A phenylalanine was the only aromatic residue at this site on an HK97 gp10 family phage protein from Streptomycetaceae. The rest of the site comprised mainly an N-terminal strand and a helical surface rich in acidic residues, and the binder was a nanobody. Every structure and every effect on binding described here was computed, not measured.

Target sequence: MSVVIVGLQELVASFEQAPVRLRVFAAKSVEVTARRVRDEARQRISGHRYLPRYPQSITYDVKPTATGVEAEIGPDKDRPQGPLGNIVEFGTSKNAPLPHLGPALDAAEPDAEHGITIAVQDALL

Starting nanobody: QVQLQESGGGLVQAGGSLRLSCAASGQTFSIDRMGWFRQAPGKEREFVALIRRGGIIKYYADSVQGRFTISRDNAETTVYLQMNSLKPEDTAVYYCAALGRGAPPRADGVSYWGQGTQVTVSS

Folding the sequences together gives this model.
Amino acid sequence: MSVVIVGLQELVASFEQAPVRLRVFAAKSVEVTARRVRDEARQRISGHRYLPRYPQSITYDVKPTATGVEAEIGPDKDRPQGPLGNIVEFGTSKNAPLPHLGPALDAAEPDAEHGITIAVQDALL
Amino acid sequence: QVQLQESGGGLVQAGGSLRLSCAASGQTFSIDRMGWFRQAPGKEREFVALIRRGGIIKYYADSVQGRFTISRDNAETTVYLQMNSLKPEDTAVYYCAALGRGAPPRADGVSYWGQGTQVTVSS
């Protein structure tokens, strides 16, 4: 499962042709949000005795798209304990969930919407 | 009660595209995430994509990441799934799904299901 935060989805017909200020501000807003989500998710799952390396598996990657900018956030399957992500977050029939990415996303979503609005307004000035 | 109505399924050649739509009606205030699951013959219903109420946060199964795009109508509770670069393995009945806050992206976490729409990808 991959979680994607979209910073400037479908606000423009072609992001590559958008003004430089819009592209820079949108990318910055998305990265700030992604870093906050990563750090908060790591903190929420830190200190669990059976998951000593799992928090550091949570990463993000920011990339442009045709119509905006997005970040992919979550446990990286190529890092230690990263493949456990779905089991840790949502549990199984035998293991209780330990939500961390979901709550981090809940906390970030209002600020992400606000940051996108500011980036668009600033770019149009 | 929430009612979900899918549309847009059909037959397409491999490499082609389809766009699915799902309209939610009723008491939609409780819906946190909407999206799509799919069920191929003889297999369990599996998560495909979800989008949160704010429209900014999206979830994808690894098998569809980069090929499918979920989106949401700003004014209405309608969700779209743009399916590009379709493969025969994508052949399934696609179900619209609605999930409450905290529900796992598994069939047992879904609060409301649509009726399903058939997508068939020929080689």
């Amino acid at each position: 499962m991959s979680v994607v935060i979209v910073g400037l989805q479908e606000l423009v017909a072609s992001f590559e042709q958008a003004p430089v200020r819009l592209r820079v501000f949108a990318a910055k807003s998305v990265e700030v949000t992604a870093r906050r989500v990563r750090d908060e998710a790591r903190q929420r799952i830190s200190g669990h005795r059976y998951l000593p390396r799992y928090p550091q598996s949570i990463t993000y990657d920011v990339k442009p798209t045709a119509t905006g900018v997005e970040a992919e956030i979550g446990p990286d399957k190529d890092r230690p304990q990263g493949p456990l992500g779905n089991i840790v977050e949502f549990g199984t029939s035998k293991n209780a969930p330990l939500p961390h990415l979901g709550p981090a996303l809940d906390a970030a979503e209002p600020d992400a919407e606000h940051g996108i609005t500011i980036a668009v307004q600033d770019a149009l000035l | 009660q929430v009612q979900l109505q899918e549309s847009g399924g059909g037959l397409v050649q491999a490499g082609g595209s389809l766009r699915l739509s799902c309209a939610a009606s009723g008491q939609t205030f409780s819906i946190d995430r909407m999206g799509w699951f799919r069920q191929a013959p003889g297999k369990e219903r599996e998560f495909v994509a979800l989008i949160r109420r704010g429209g900014i946060i999206k979830y994808y199964a690894d098998s569809v990441q980069g090929r499918f795009t979920i989106s949401r109508d700003n004014a209405e509770t309608t969700v779209y799934l743009q399916m590009n670069s379709l493969k025969p393995e994508d052949t399934a009945v696609y179900y619209c799904a609605a999930l409450g806050r905290g529900a796992p992206p598994r069939a047992d976490g879904v609060s409301y299901w649509g009726q399903g729409t058939q997508v068939t990808v020929s080689s």

Numbering ran sequentially along each chain, not by an antibody scheme. At the start, binder Ile56 and Lys58 in CDR2 and framework Tyr60 paired backbone to backbone with target Val6, Val4 and Ser2, respectively. Binder Arg52 and Arg101 formed salt bridges with target Asp106, while Pro104 and Pro105 in CDR3 rested against the target's phenylalanine, Phe90. Each design was made from, and compared with, the best one so far, called the baseline.

Arg106His, in CDR3, ranked far worse than the starting design. The arginine had only grazed target Phe90 and Gly91, yet the mutant could not be placed reliably on the target. Such light contacts did not explain so large a loss.

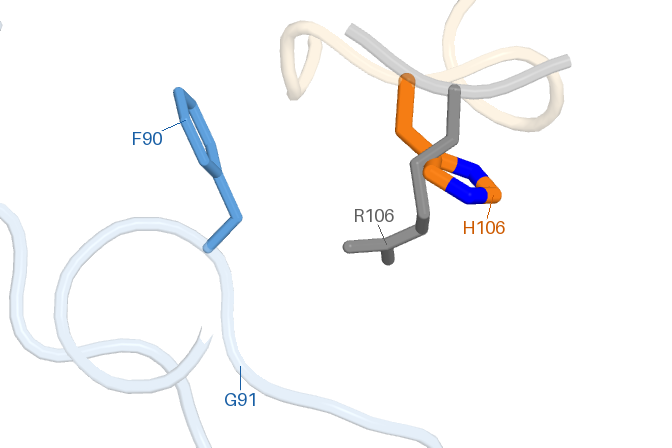
Arg106His laid onto the earlier pose, with the old side chain gray, the new one orange, and target Phe90 and Gly91 blue. Each close-up shows one of several predicted models, with close polar atoms joined by dashes; a bond that most other predictions lack is treated as absent in the text.

With Pro105Tyr, predicted binding was much weaker. The proline had lain against target Met1 and Phe90, and no dependable pose emerged for the tyrosine. Proline's compact, rigid ring may have shaped CDR3 to fit this nonpolar patch.

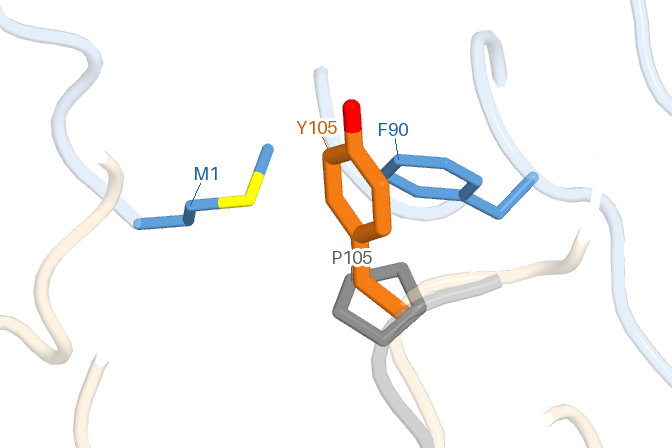
Pro105Tyr laid onto the earlier pose, beside target Met1 and Phe90.

Gly54Ser/Arg101Lys outperformed the starting design in silico and became the baseline. In CDR2, glycine had scarcely reached target Glu109 and Glu113, whereas serine lay against both and hydrogen-bonded to Glu109. In CDR3, Lys101 kept the salt bridge to target Asp106. Binder Arg52 gained a hydrogen bond to the backbone of target Gly102, although Ile56 of the binder lost its packing with target Ile116. The new hydroxyl plausibly helped, but the two mutations were not tested separately.

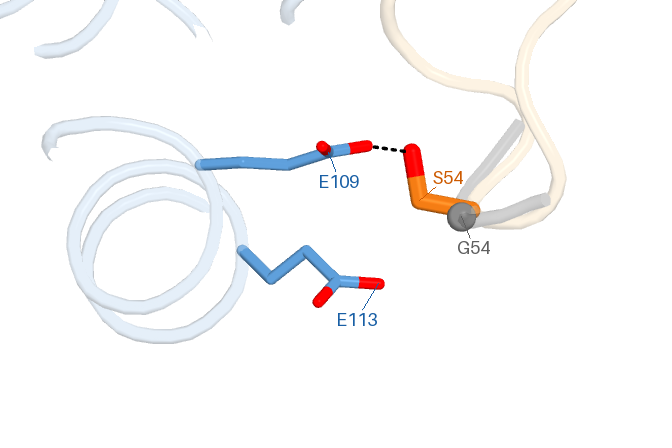
Gly54Ser with target Glu109 and Glu113.

Arg106Phe sharply decreased predicted affinity. In this baseline the arginine hydrogen-bonded to the backbone of target Gly91. Phenylalanine instead leaned on target Phe90, and binder Lys101 lost its salt bridge. Aromatic packing appeared to be a poor substitute for these polar contacts.

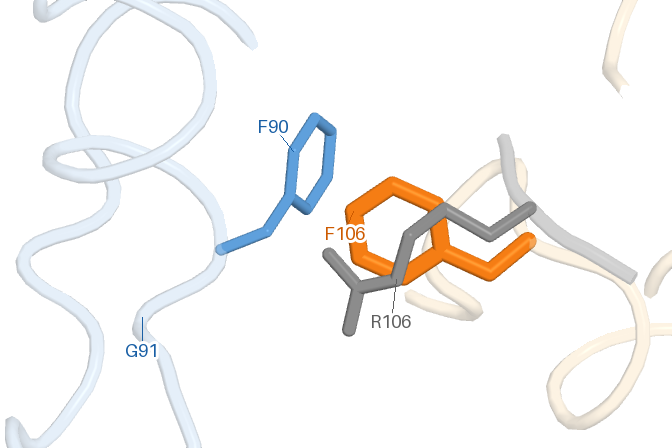
Arg106Phe with target Phe90 and Gly91.

The CDR2 mutation Ile57Glu underperformed by a wide margin in silico. Isoleucine had nestled against target Leu105 and Glu109, and the mutant had no reliable pose. A carboxylate here probably both sacrificed hydrophobic contact and faced a like charge.

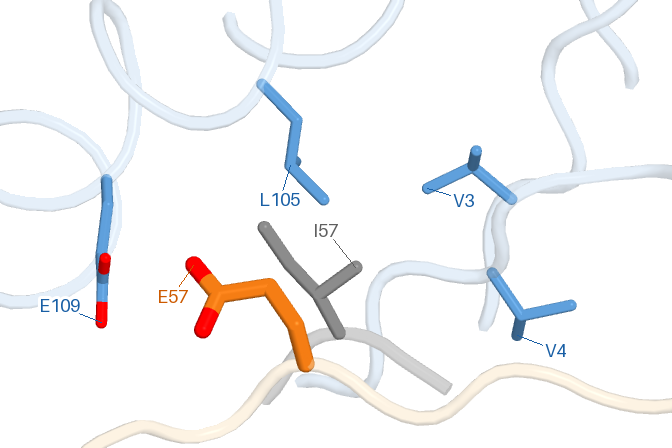
Ile57Glu with target Val3, Val4, Leu105 and Glu109.

Ser54Lys/Gly102Trp ranked worse than the baseline. Lysine traded the serine's hydrogen bond with target Glu109 for a salt bridge with Glu113. In CDR3, tryptophan settled on target Asp106, where glycine had only brushed Phe90, and the bridge from binder Lys101 to that aspartate disappeared. The new contacts seemed not to repay those displaced, though either mutation could have been responsible.

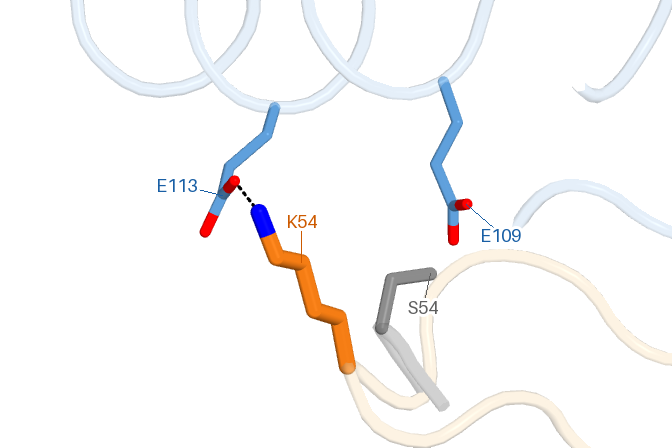
Ser54Lys with target Glu109 and Glu113.

For Ser54Pro/Arg106Gln, predicted binding was far weaker. The mutations removed side chains that had hydrogen-bonded to target Glu109 and the Gly91 backbone, respectively. Proline may also have distorted CDR2, but the modelled complex was too uncertain to show what had changed.

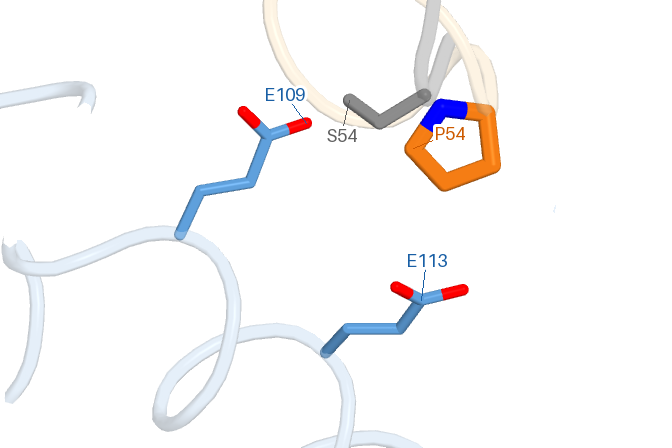
Ser54Pro with target Glu109 and Glu113.

Ile56Met/Lys101Asn brought a large decrease in predicted affinity. Methionine kept the isoleucine's packing with target Ala112 and Glu113, but not Glu109, and made a backbone hydrogen bond with Val6. Asparagine gave up the salt bridge to target Asp106 and found no lasting partner. Losing a positive charge beside an acidic surface was a plausible cause, although it was not isolated.

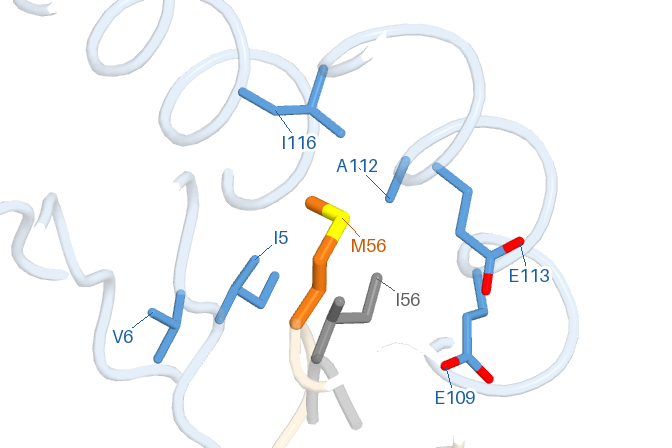
Ile56Met with target Val6, Glu109, Ala112 and Glu113.

Tyr59Val, in CDR2, ranked far worse. The tyrosine had made only glancing contact with target Val3 and Leu105, while valine lay against Met1. Binder Arg33 replaced Lys101 as a salt-bridge partner of target Asp106. These changes offered no clear reason for the loss.

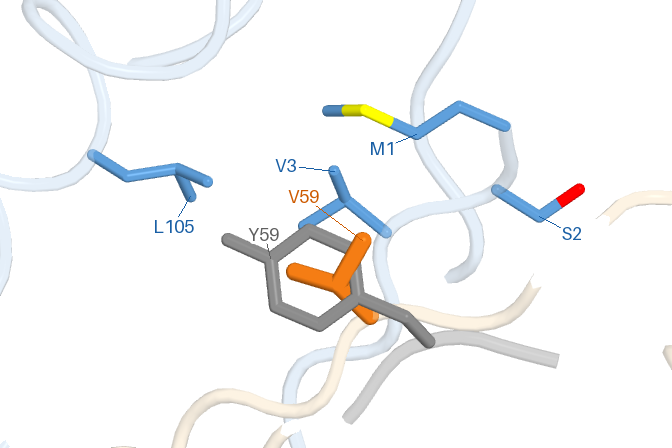
Tyr59Val with target Met1, Ser2, Val3 and Leu105.

Tyr59His, at the same position, ranked better and was carried forward as the baseline. Histidine, much like tyrosine, merely skimmed target Val3, Val4 and Leu105. Binder Arg52 gained packing with target Glu109, and binder Arg106 hydrogen-bonded to the backbone of target Phe90. Arg33 again took over from Lys101, but valine had caused that exchange too, so it could not alone explain the gain. The position may have favored a flat ring, although the direct contacts did not show why.

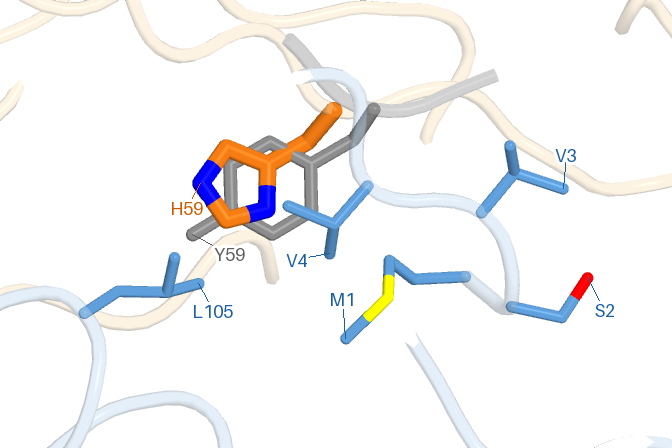
Tyr59His with target Met1, Ser2, Val3, Val4 and Leu105.

Lys58Leu weakened predicted binding. Lysine had paired with the backbone of target Ile5 and rested on Gln9, whereas leucine paired with Val4 and rested on Val6. Binder Ile56 likewise moved from target Gly7 to Val6, and binder Tyr60 lost its pairing with target Val3. The strands had thus slipped by one residue toward their starting alignment, suggesting that a side chain could influence which backbone groups met.

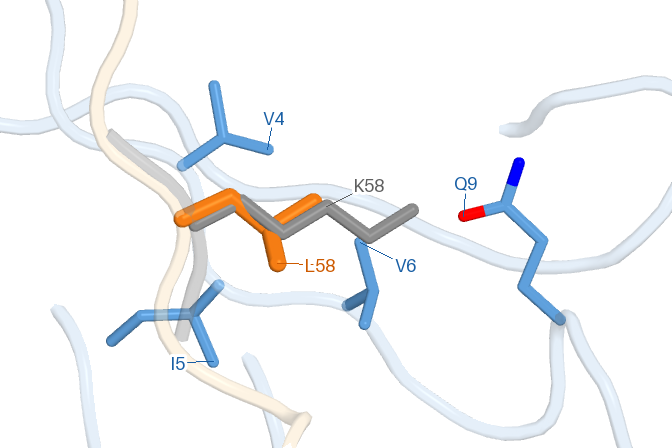
Lys58Leu with target Val4, Ile5, Val6 and Gln9.

Arg52Gln/Ser54Arg, both in CDR2, greatly underperformed the baseline in silico. Binder Arg52 had formed salt bridges with target Asp106 and Glu109, and the serine had hydrogen-bonded to Glu109. No trustworthy pose was found. Net charge was unchanged, so the placement of the charge, or the small size of serine, may have mattered.

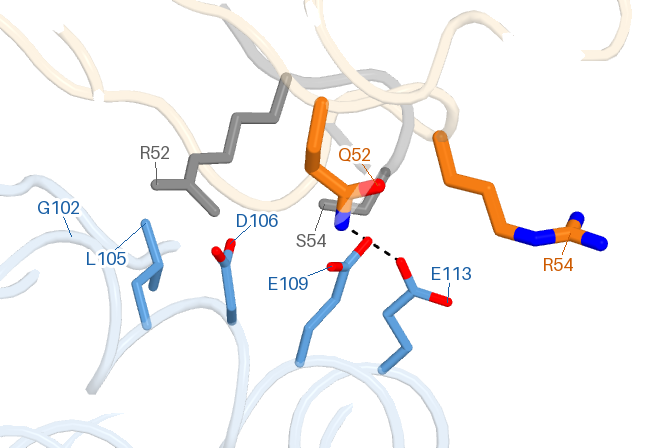
Arg52Gln/Ser54Arg with target Gly102, Leu105, Asp106, Glu109 and Glu113.

After Ser54Asp, predicted affinity decreased steeply. The mutant's position on the target was unresolved, but repulsion was a likely cause: a carboxylate had replaced a neutral hydrogen-bond donor next to target Glu109 and Glu113.

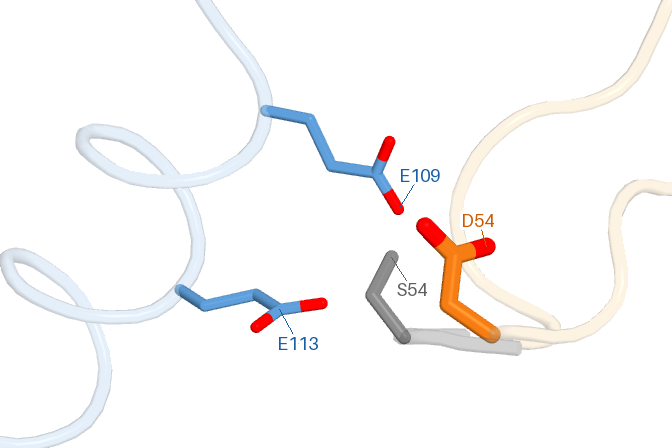
Ser54Asp with target Glu109 and Glu113.

Ser54Gly/Pro105Leu ranked much worse. Returning to glycine removed the hydrogen bond to target Glu109 and left only a faint contact with Glu113. Leucine did not retain the proline's packing with target Phe90, and binder Arg106 lost its hold on that residue too. Both loops lost contacts, so neither mutation could be singled out.

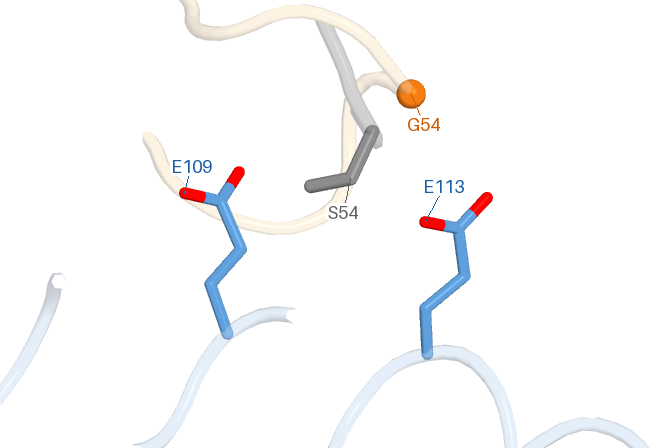
Ser54Gly with target Glu109 and Glu113.

With Ile56Trp/Lys58Asn, predicted binding became far weaker. Tryptophan spread across target Val6, Gly7, Leu8, Glu113 and Ile116, but its backbone paired with Val6 rather than Gly7. Asparagine lost the lysine's pairing with target Ile5 and hardly reached Val3 and Val4. Broader packing apparently did not compensate for the disturbed strand.

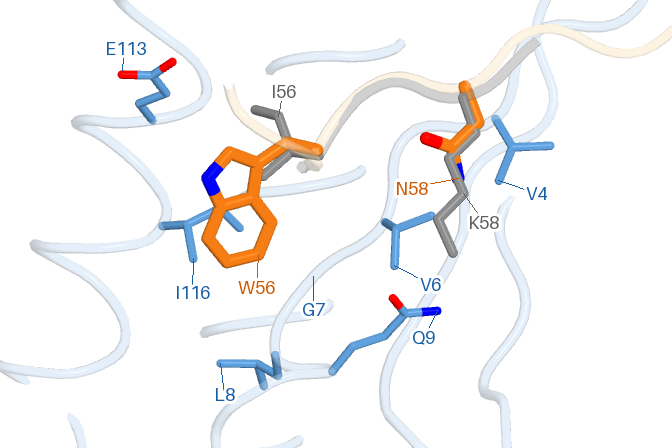
Ile56Trp/Lys58Asn with target Val4, Val6, Gly7, Leu8, Gln9, Glu113 and Ile116.

Ile57Met underperformed in silico. Methionine preserved the contacts with target Leu105 and Glu109 and added Val6 and Ala108, while binder Lys58 lost its packing with target Gln9. The loss was milder than with glutamate, consistent with a hydrophobic site best suited to a compact, branched side chain.

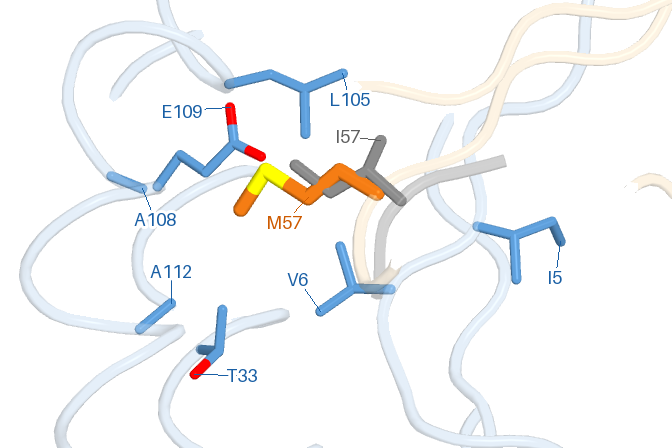
Ile57Met with target Val6, Leu105, Ala108 and Glu109.

The CDR3 pair Gly102Ser/Pro104Asp greatly decreased predicted affinity. The original residues had only light contact with target Asp106 and Phe90, respectively, and the mutant could not be positioned with confidence. The contacts explained little, but replacing glycine and proline may have altered the loop's shape.

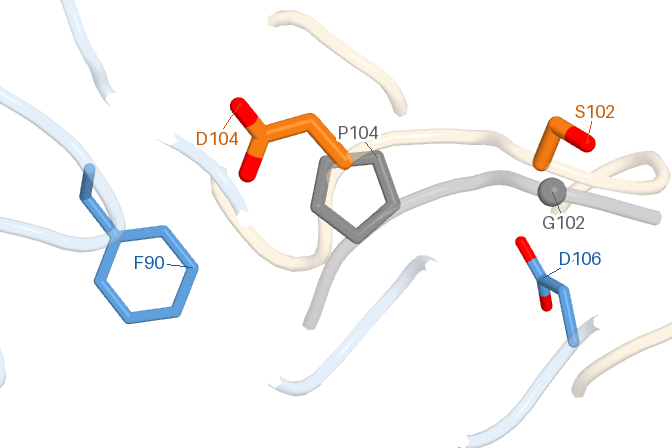
Gly102Ser/Pro104Asp with target Phe90 and Asp106.

Ile56Arg ranked far worse. Arginine formed a salt bridge with target Glu10 but abandoned the isoleucine's packing with Ala112 and Glu113, and its backbone partner shifted from Gly7 to Val6. Binder Lys58 slipped from target Ile5 to Val4, and binder Tyr60 lost its pairing with target Val3. The lost packing and altered alignment probably outweighed the new charge pair.

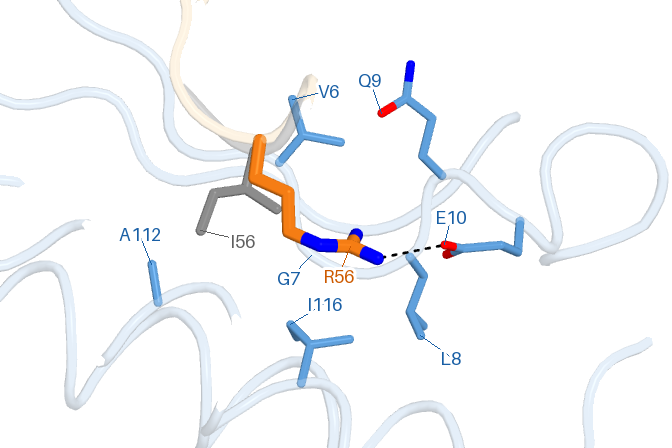
Ile56Arg with target Val6, Gly7, Glu10, Ala112 and Ile116.

The best design overall carried Gly54Ser/Tyr59His/Arg101Lys. It ranked far better than the starting nanobody, and its interface was predicted with moderate confidence.

Final nanobody: QVQLQESGGGLVQAGGSLRLSCAASGQTFSIDRMGWFRQAPGKEREFVALIRRSGIIKHYADSVQGRFTISRDNAETTVYLQMNSLKPEDTAVYYCAALGKGAPPRADGVSYWGQGTQVTVSS

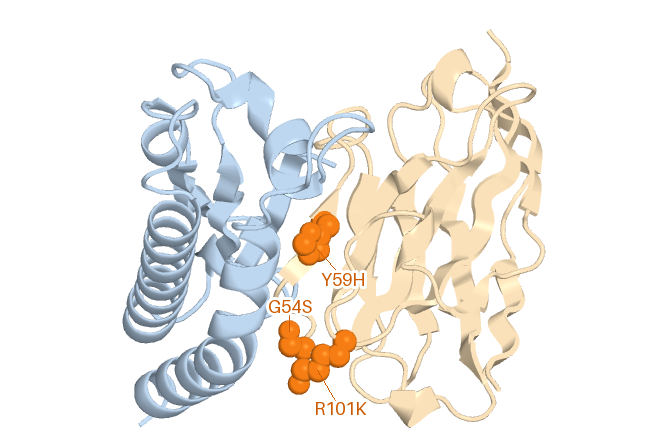
The whole final complex, with the target pale blue, the binder pale orange, and side chains that differ from the start as orange spheres.

Along the target's strand, the predictions favored backbone pairing of binder Ile56, Lys58 and Tyr60 with target Gly7, Ile5 and Val3. They preferred isoleucine at binder positions 56 and 57, lysine at 58 and histidine at 59. At the acidic helix, the favored arrangement set binder Arg33 and Arg52 against target Asp106, with Arg52 also reaching Glu109 and a small, neutral hydrogen-bond donor at binder position 54. At target Phe90, it combined the rigid ring of binder Pro105 with the packing and hydrogen bonding of binder Arg106.

The predictions disfavored acidic side chains at binder positions 54 and 57, valine at 59, replacement of the CDR3 prolines or Arg106, and mutations that shifted the strand pairing. Extra packing or a new salt bridge was generally not enough to strengthen predicted binding when it disturbed this arrangement.